# Tuning a minibinder against a DUF1840 protein

A methionine on a target strand sat at the heart of this site, pairing its backbone with the starting binder while aromatic rings gathered around it. The target was a DUF1840 domain-containing protein from Betaproteobacteria, and the binder a 73-residue minibinder. Every structure and every verdict on binding here was computed, not measured.

Target: MLVKFNSSTSGQIMMLSPVARQLLEILQKDCTARGVITTEQLPEAIARLRRAVADGRASPAEAVAAQTTSPARSDDSNDDQKVDGPPIGLAQRAFPLIELLEWTRKEDGFVLWEAAKDF

Starting binder: SAEAERRRAISEFYEYFVEEYRDKDPLLRGLSRADFARVFKRNFGLGTTELTKAEFNRLVRSLRAVARARAAQ

The two are predicted to dock like this:
Amino acid sequence: MLVKFNSSTSGQIMMLSPVARQLLEILQKDCTARGVITTEQLPEAIARLRRAVADGRASPAEAVAAQTTSPARSDDSNDDQKVDGPPIGLAQRAFPLIELLEWTRKEDGFVLWEAAKDF
Amino acid sequence: SAEAERRRAISEFYEYFVEEYRDKDPLLRGLSRADFARVFKRNFGLGTTELTKAEFNRLVRSLRAVARARAAQ
């Protein structure tokens, strides 16, 4: 199932519901079919996601995955050697949403999410 | 598993493409799931489980180009 995050001022991100669940749980949000990250909640939401990413980078496997999913998401990154590709780490999952929240915060906006059902 | 999640991502984005684009555009109706998966992997590789709207729009433009090329044959 896809979950769509819509910024009031920026763009939209689409992701799988297991990924959205993980991120919303970090934000202490219920995984309802619809919800909001209000303008006033954006600073804390960004900080929670960045803290969780930093804590997850303590794992060697996730540290490698994080290096491949950061701004240098190229085939030339450190992870070309993995057969099934690297584990999908929290950093890879979280950075697109973090970017959306940061741009939205700069514009004093808010973010809504929508899914077909609670997840 | 990461591989299962990546395959599921392509499947879910394909279903979204069908509902929002293919069913609404006769040019795109000839595109199969295999066509979508090939173009998806070409644009984003195997590691993509999230797309911005702009990235999805780029994917759709690539799919339209494939469909136009086939119609011209």

That methionine, target Met14, paired with binder Leu51 and met binder Phe13, Tyr16 and Phe56. The binder's first helix crossed target Leu2 and Leu16, with its N-terminal end near an acidic target loop. Each variant applied swaps to the running best, initially the starting binder.

## 1. Arg8→His/Phe13→Tyr/Gly47→Gln

In the first helix, Arg8 had grazed target Leu16 and Phe13 had rested on target Leu2 and Met14; loop residue Gly47 had no lasting contact. The variant ranked far lower and could not be placed reliably. A new hydroxyl may have suited the greasy patch poorly, but no swap was isolated.

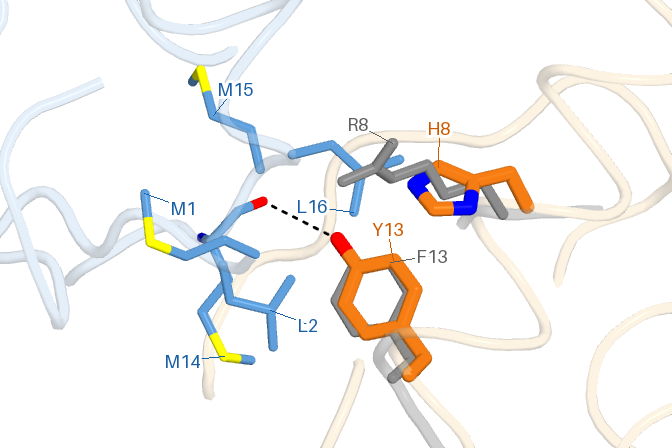
Phe13→Tyr and Arg8→His near target Leu2, Met14 and Leu16, with old side chains gray, new ones orange and target residues blue. Throughout, dashed lines are the polar contacts of just the one model drawn; the description keeps to bonds found in a majority of the models.

## 2. Lys53→Arg

Lys53, in the third helix, had shared a backbone hydrogen bond with target Gln12. Arginine was predicted to boost binding greatly and entered the running best. It kept that bond and added packing and hydrogen bonding to Gln12. Its broad guanidinium group probably gained enough there to outweigh the nearby positive charge of target Lys4.

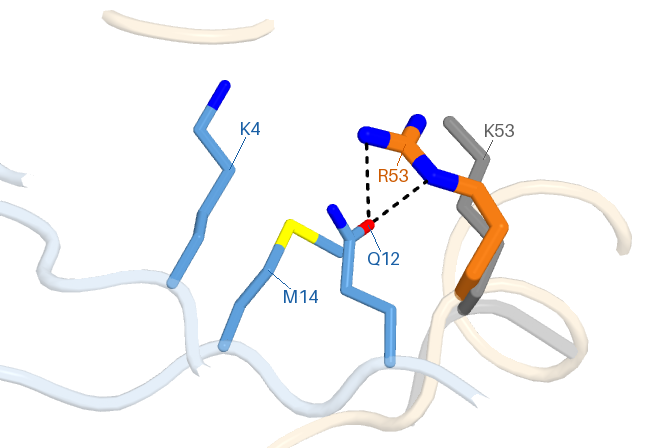
Lys53→Arg beside target Lys4, Gln12 and Met14.

## 3. Arg53→Gly

Arg53 had engaged target Gln12 through both backbone and side chain. With glycine, the design ranked lower. Only the backbone bond survived, although binder Tyr16 gained contact with target Lys4. This suggested that the arginine side chain itself mattered; glycine may also have loosened the helix.

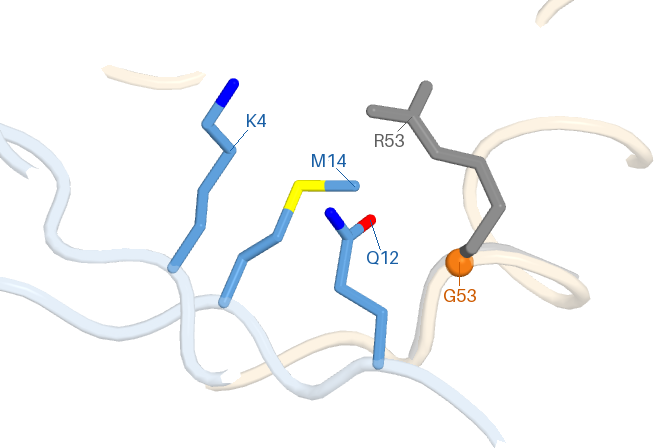
Arg53→Gly beside target Lys4, Gln12 and Met14.

## 4. Glu50→Tyr/Arg53→Lys/Glu55→Met

On the binder's strand, Glu50 had lain against target Met15, Val19, Arg93 and Pro96. Arg53 had held target Gln12, while Glu55 in the same helix had no steady partner. These swaps were predicted to destabilize the complex. Tyr50 retained only target Pro96, Lys53 lost the extra hydrogen bond, and Met55 found no partner. Those losses apparently outweighed new packing by binder Leu51 and Thr52.

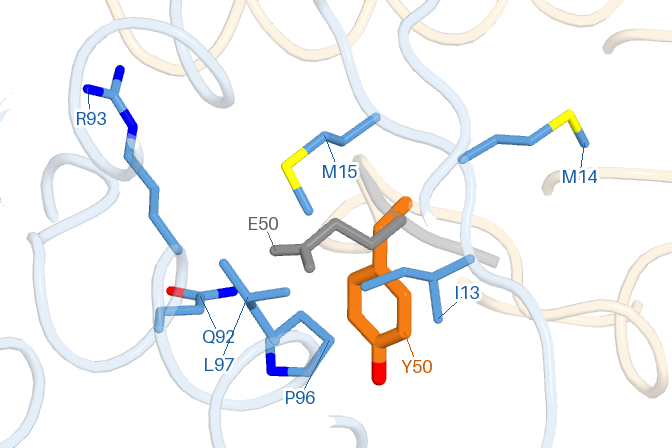
Glu50→Tyr near target Met15, Arg93 and Pro96.

## 5. Tyr16→Trp/Glu50→Arg/Leu51→Ala

Tyr16, in the first helix, had touched target Leu2, Glu50 had adjoined target Arg93, and Leu51 had paired with target Met14. Predicted binding diminished sharply. No dependable arrangement emerged, leaving repulsion between the new arginine and target Arg93 as just one possible cause.

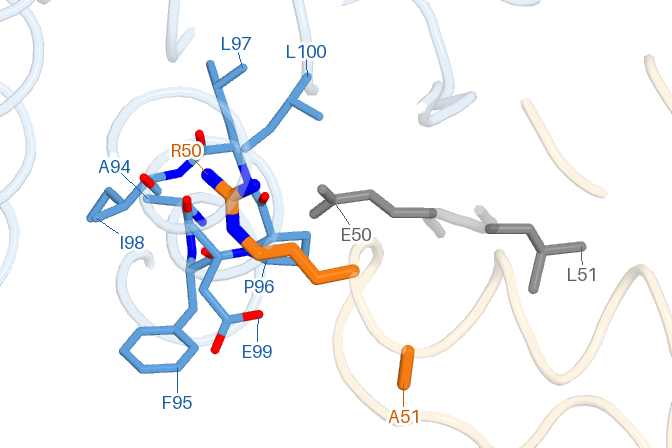
Glu50→Arg and Leu51→Ala, laid onto the earlier design's pose, with target Phe95, Pro96 and Glu99.

## 6. Arg8→Tyr/Phe13→Ala/Phe56→Trp

Arg8 had leaned on target Leu16, Phe13 on target Leu2 and Met14, and third-helix Phe56 on that same methionine. The combination ranked much lower, with its position on the target unresolved. Removing one ring while enlarging another plausibly spoiled the fit around Met14.

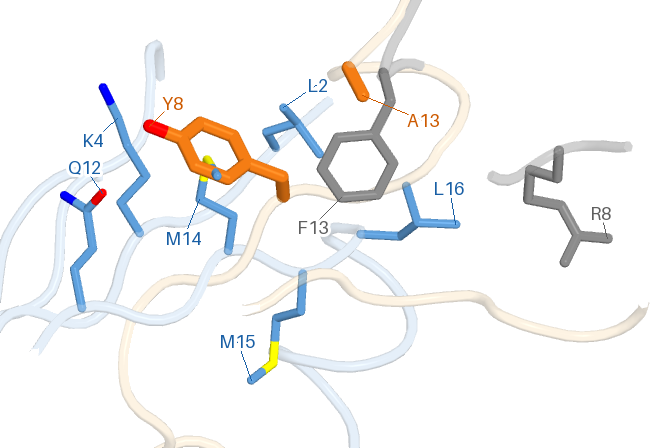
Phe13→Ala and Arg8→Tyr, laid onto the earlier design's pose, near target Leu2, Met14 and Leu16.

## 7. Ala2→Tyr/Tyr16→Asp

At the start of the first helix, Ala2 had brushed target Pro86, Pro87 and Ile88; Tyr16 had met target Leu2. The pair was predicted to diminish binding. Tyr2 settled on target Pro87, and Asp16 kept target Leu2 while forming a salt bridge with target Lys4. Binder Glu5 lost target Ile88. The new charge pair may have been poor compensation for an aromatic ring.

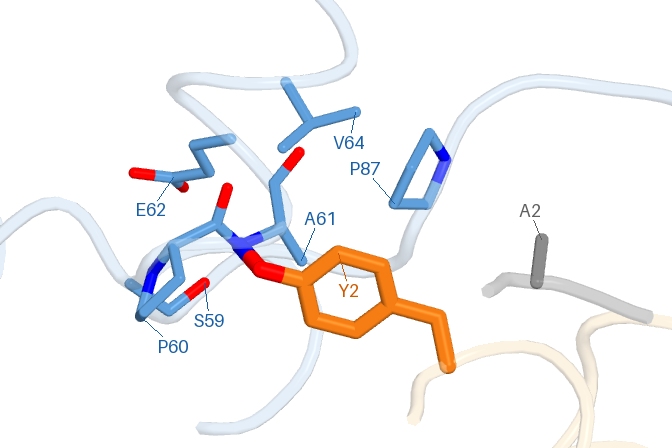
Ala2→Tyr, with the old binder laid onto the new pose, near target Pro60, Val64 and Pro87.

## 8. Thr49→Tyr/Leu51→Ala/Glu55→Asp

Loop residue Thr49 and strand residue Leu51 had paired with the backbones of target Leu16 and Met14, respectively; Glu55 had been free of steady contact. The modelled complex was strongly destabilized. Ala51 preserved its pairing and Asp55 stayed unengaged, but Tyr49 merely skimmed the target strand. Binder Thr48 gained contact with target Arg93, whose salt bridge to binder Glu5 disappeared. Tyrosine may have been too bulky to keep the loop seated.

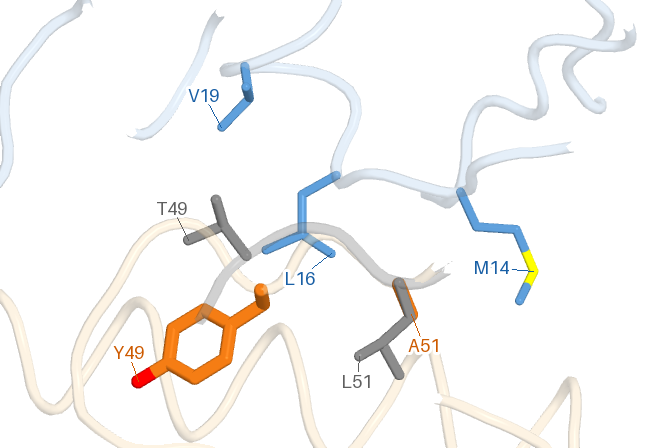
Thr49→Tyr and Leu51→Ala beside target Met14, Leu16 and Val19.

## 9. Tyr16→His/Glu50→Ser/Phe56→Pro

Tyr16 had contacted target Leu2, Glu50 the patch around target Met15, and Phe56 target Met14. This variant ranked far lower than the running best and yielded no trustworthy complex. Proline could have distorted the third helix, while the other swaps offered less packing surface.

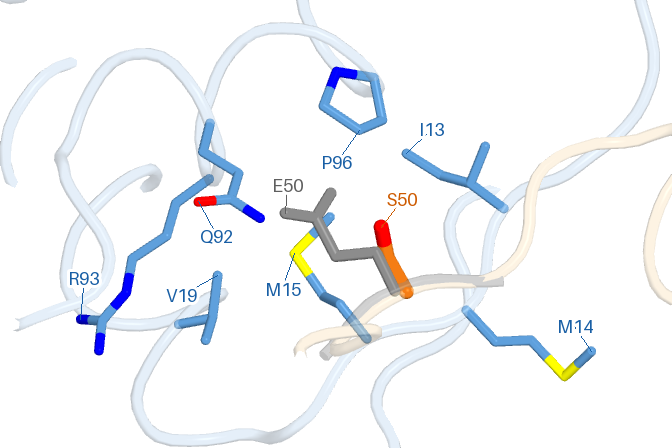
Glu50→Ser near target Met15, Val19, Arg93 and Pro96.

## 10. Glu3→Arg/Glu12→Asp/Thr49→Val

In the first helix, Glu3 had hovered by target Asp80 and Asp84, and Glu12 had engaged target Met1, Leu2 and Leu16. Thr49 had paired with target Leu16. The variant ranked higher and became the running best.

Arg3 hydrogen-bonded to the backbone of target Lys82 and, through its own backbone, to target Asp84, which binder Ser1 and Ala2 now also held. Asp12 preserved the earlier contacts. Val49 kept its pairing and nestled against target Leu16, Val19 and Ile88. Reversing a charge beside the acidic loop and adding nonpolar surface could both have helped.

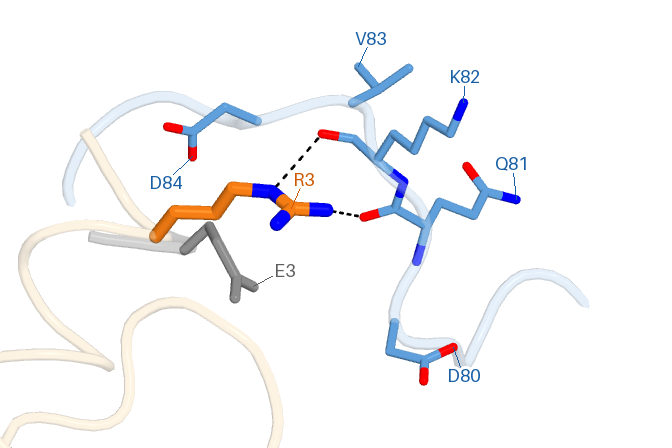
Glu3→Arg beside target Asp80, Lys82 and Asp84.

## 11. Arg8→Glu/Val49→Thr/Glu50→Trp

Arg8 had covered target Leu16 and Pro18, Val49 its hydrophobic patch, and Glu50 target Met15, Arg93 and Pro96. Together the swaps were predicted to diminish binding severely. The binder shifted: Glu8 kept only target Leu16, Thr49 lost its backbone pairing, and Trp50 met target Met15, Phe95 and Pro96. Binder Ala2 also lost its bonds to the acidic loop. A polar residue at 49 may have contributed, though the effects were inseparable.

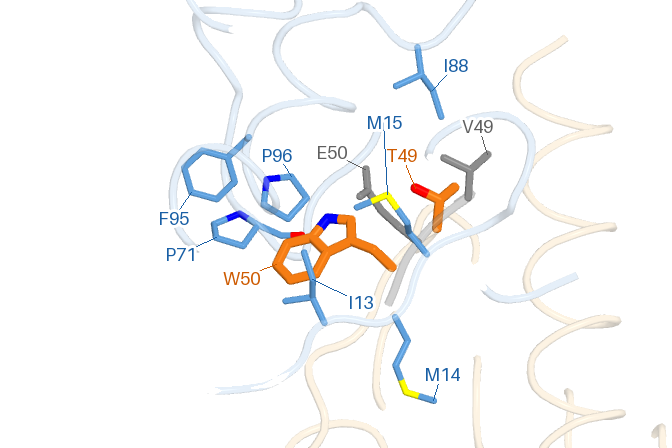
Glu50→Trp and Val49→Thr near target Met15, Ile88, Phe95 and Pro96.

## 12. Phe13→Ala/Leu51→Phe

Phe13 had rested on target Leu2 and Met14, and Leu51 had bonded to the latter's backbone. A much lower rank followed, without a credible binding geometry. A ring added on the strand seemingly could not replace one taken from the helix.

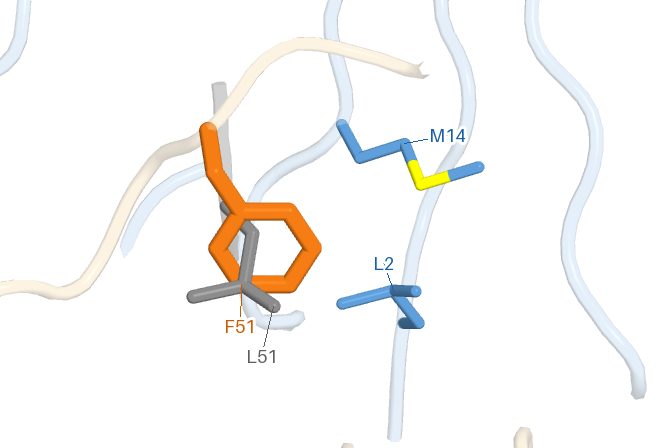
Leu51→Phe beside target Leu2 and Met14.

## 13. Ser1→Tyr/Arg3→Tyr

N-terminal Ser1 had hydrogen-bonded to target Asp84, and Arg3 to target Lys82 and Asp84. The tyrosines were predicted to destabilize the complex greatly. Neither made steady contact, and binder Ala2 let go of target Asp84 and Gly85. Large rings probably fitted this close polar network badly.

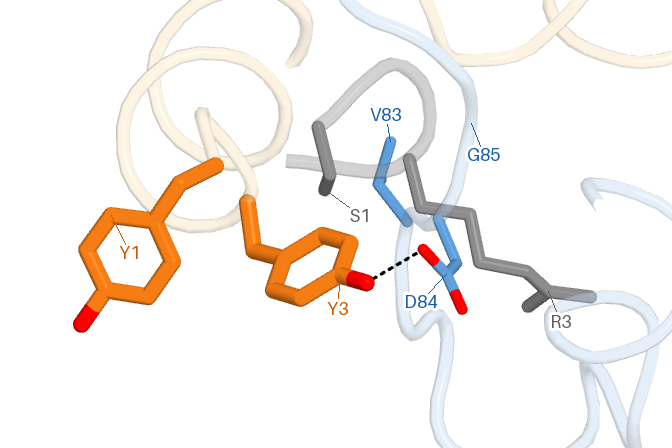
Arg3→Tyr and Ser1→Tyr, with the old binder laid onto the new pose, near target Val83, Asp84 and Gly85.

## 14. Glu50→Trp/Asn57→Asp

Glu50 had touched target Met15, Arg93 and Pro96, while third-helix Asn57 had no regular partner. The pair was predicted to stabilize the complex and was carried forward.

Trp50 lay against target Met15, Arg73 and Pro96, bonded to Arg73 through its backbone, and donated a hydrogen bond to the backbone of target Gln92. Elsewhere, binder Arg6 formed a salt bridge with target Asp79, and binder Glu5 bonded to target Ile88. Asp57 made no steady contact, so the indole was the likelier contributor, though not isolated. Tryptophan had also appeared in variant 11, suggesting that its companions mattered.

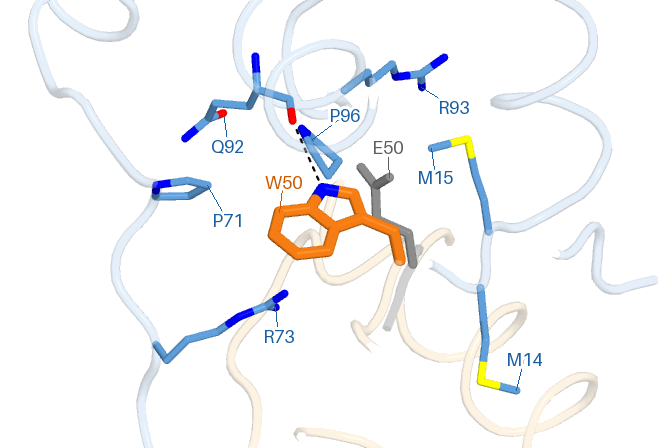
Glu50→Trp among target Met15, Arg73, Gln92 and Pro96.

## 15. Ser1→Tyr

Ser1 had still been hydrogen-bonded to target Asp84. With this lone swap, the design ranked far lower. Tyr1 only brushed target Pro87, and binder Ala2 and Arg3 lost hydrogen bonds to the acidic loop. The small serine apparently helped seat the whole helix tip.

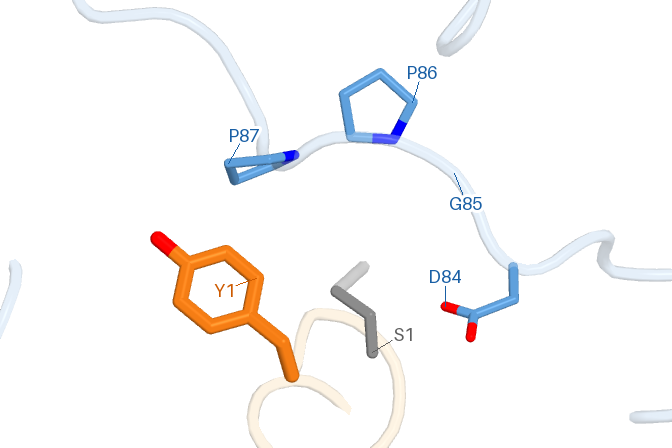
Ser1→Tyr beside target Asp84, Gly85, Pro86 and Pro87.

## 16. Phe44→Asp/Trp50→Tyr

Loop residue Phe44 had skimmed target Arg73 and Ser74, while Trp50 had engaged target Met15, Arg73, Gln92 and Pro96. Expected binding diminished steeply, and the binder's placement became uncertain. Tyrosine may have failed to reproduce the indole's fit, or aspartate may have disturbed the binder's fold; the contacts could not settle this.

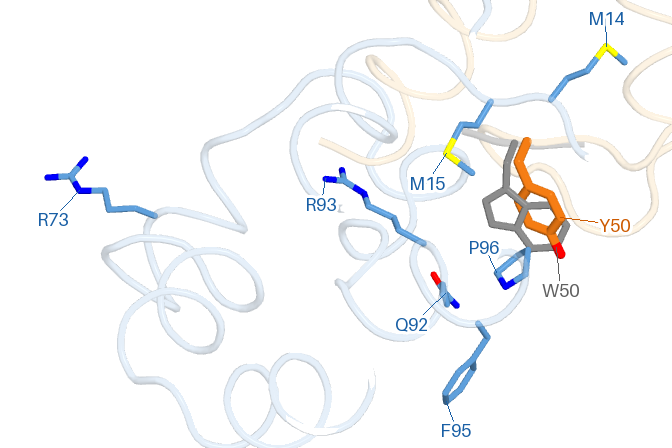
Trp50→Tyr among target Met15, Arg73, Gln92 and Pro96.

## The final design and what the predictions favored

Variant 14 was the overall best, ranking far higher than the start with a confidently predicted interface. It carried Glu3→Arg/Glu12→Asp/Thr49→Val/Glu50→Trp/Lys53→Arg/Asn57→Asp.

Final binder: SARAERRRAISDFYEYFVEEYRDKDPLLRGLSRADFARVFKRNFGLGTVWLTRAEFDRLVRSLRAVARARAAQ

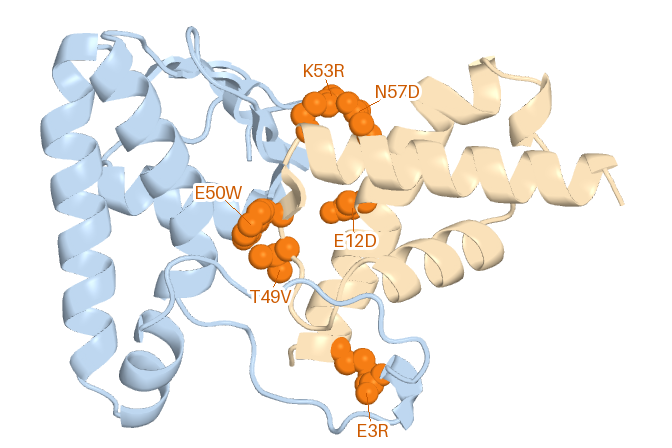
The final complex, with the target pale blue, the binder pale orange and side chains that differ from the start as orange spheres.

The predictions favored backbone pairing from binder positions 49, 51 and 53 to target Leu16, Met14 and Gln12, reinforced by side chains: compact, nonpolar valine at 49, tryptophan at 50 alongside it, and arginine at 53. Higher-ranked designs kept Leu51 and the rings of Phe13, Tyr16 and Phe56 over the target's Leu2 and Met14 patch. At the acidic target loop, they offered a small hydrogen-bonding residue at 1, alanine at 2 and arginine at 3.

The predictions disfavored tyrosine at the helix tip or at 49 and 50, threonine restored at 49, and removal or reshaping of the rings around target Met14. Only positions 1 and 53 were tested alone, so the other preferences remained inferences from combined swaps.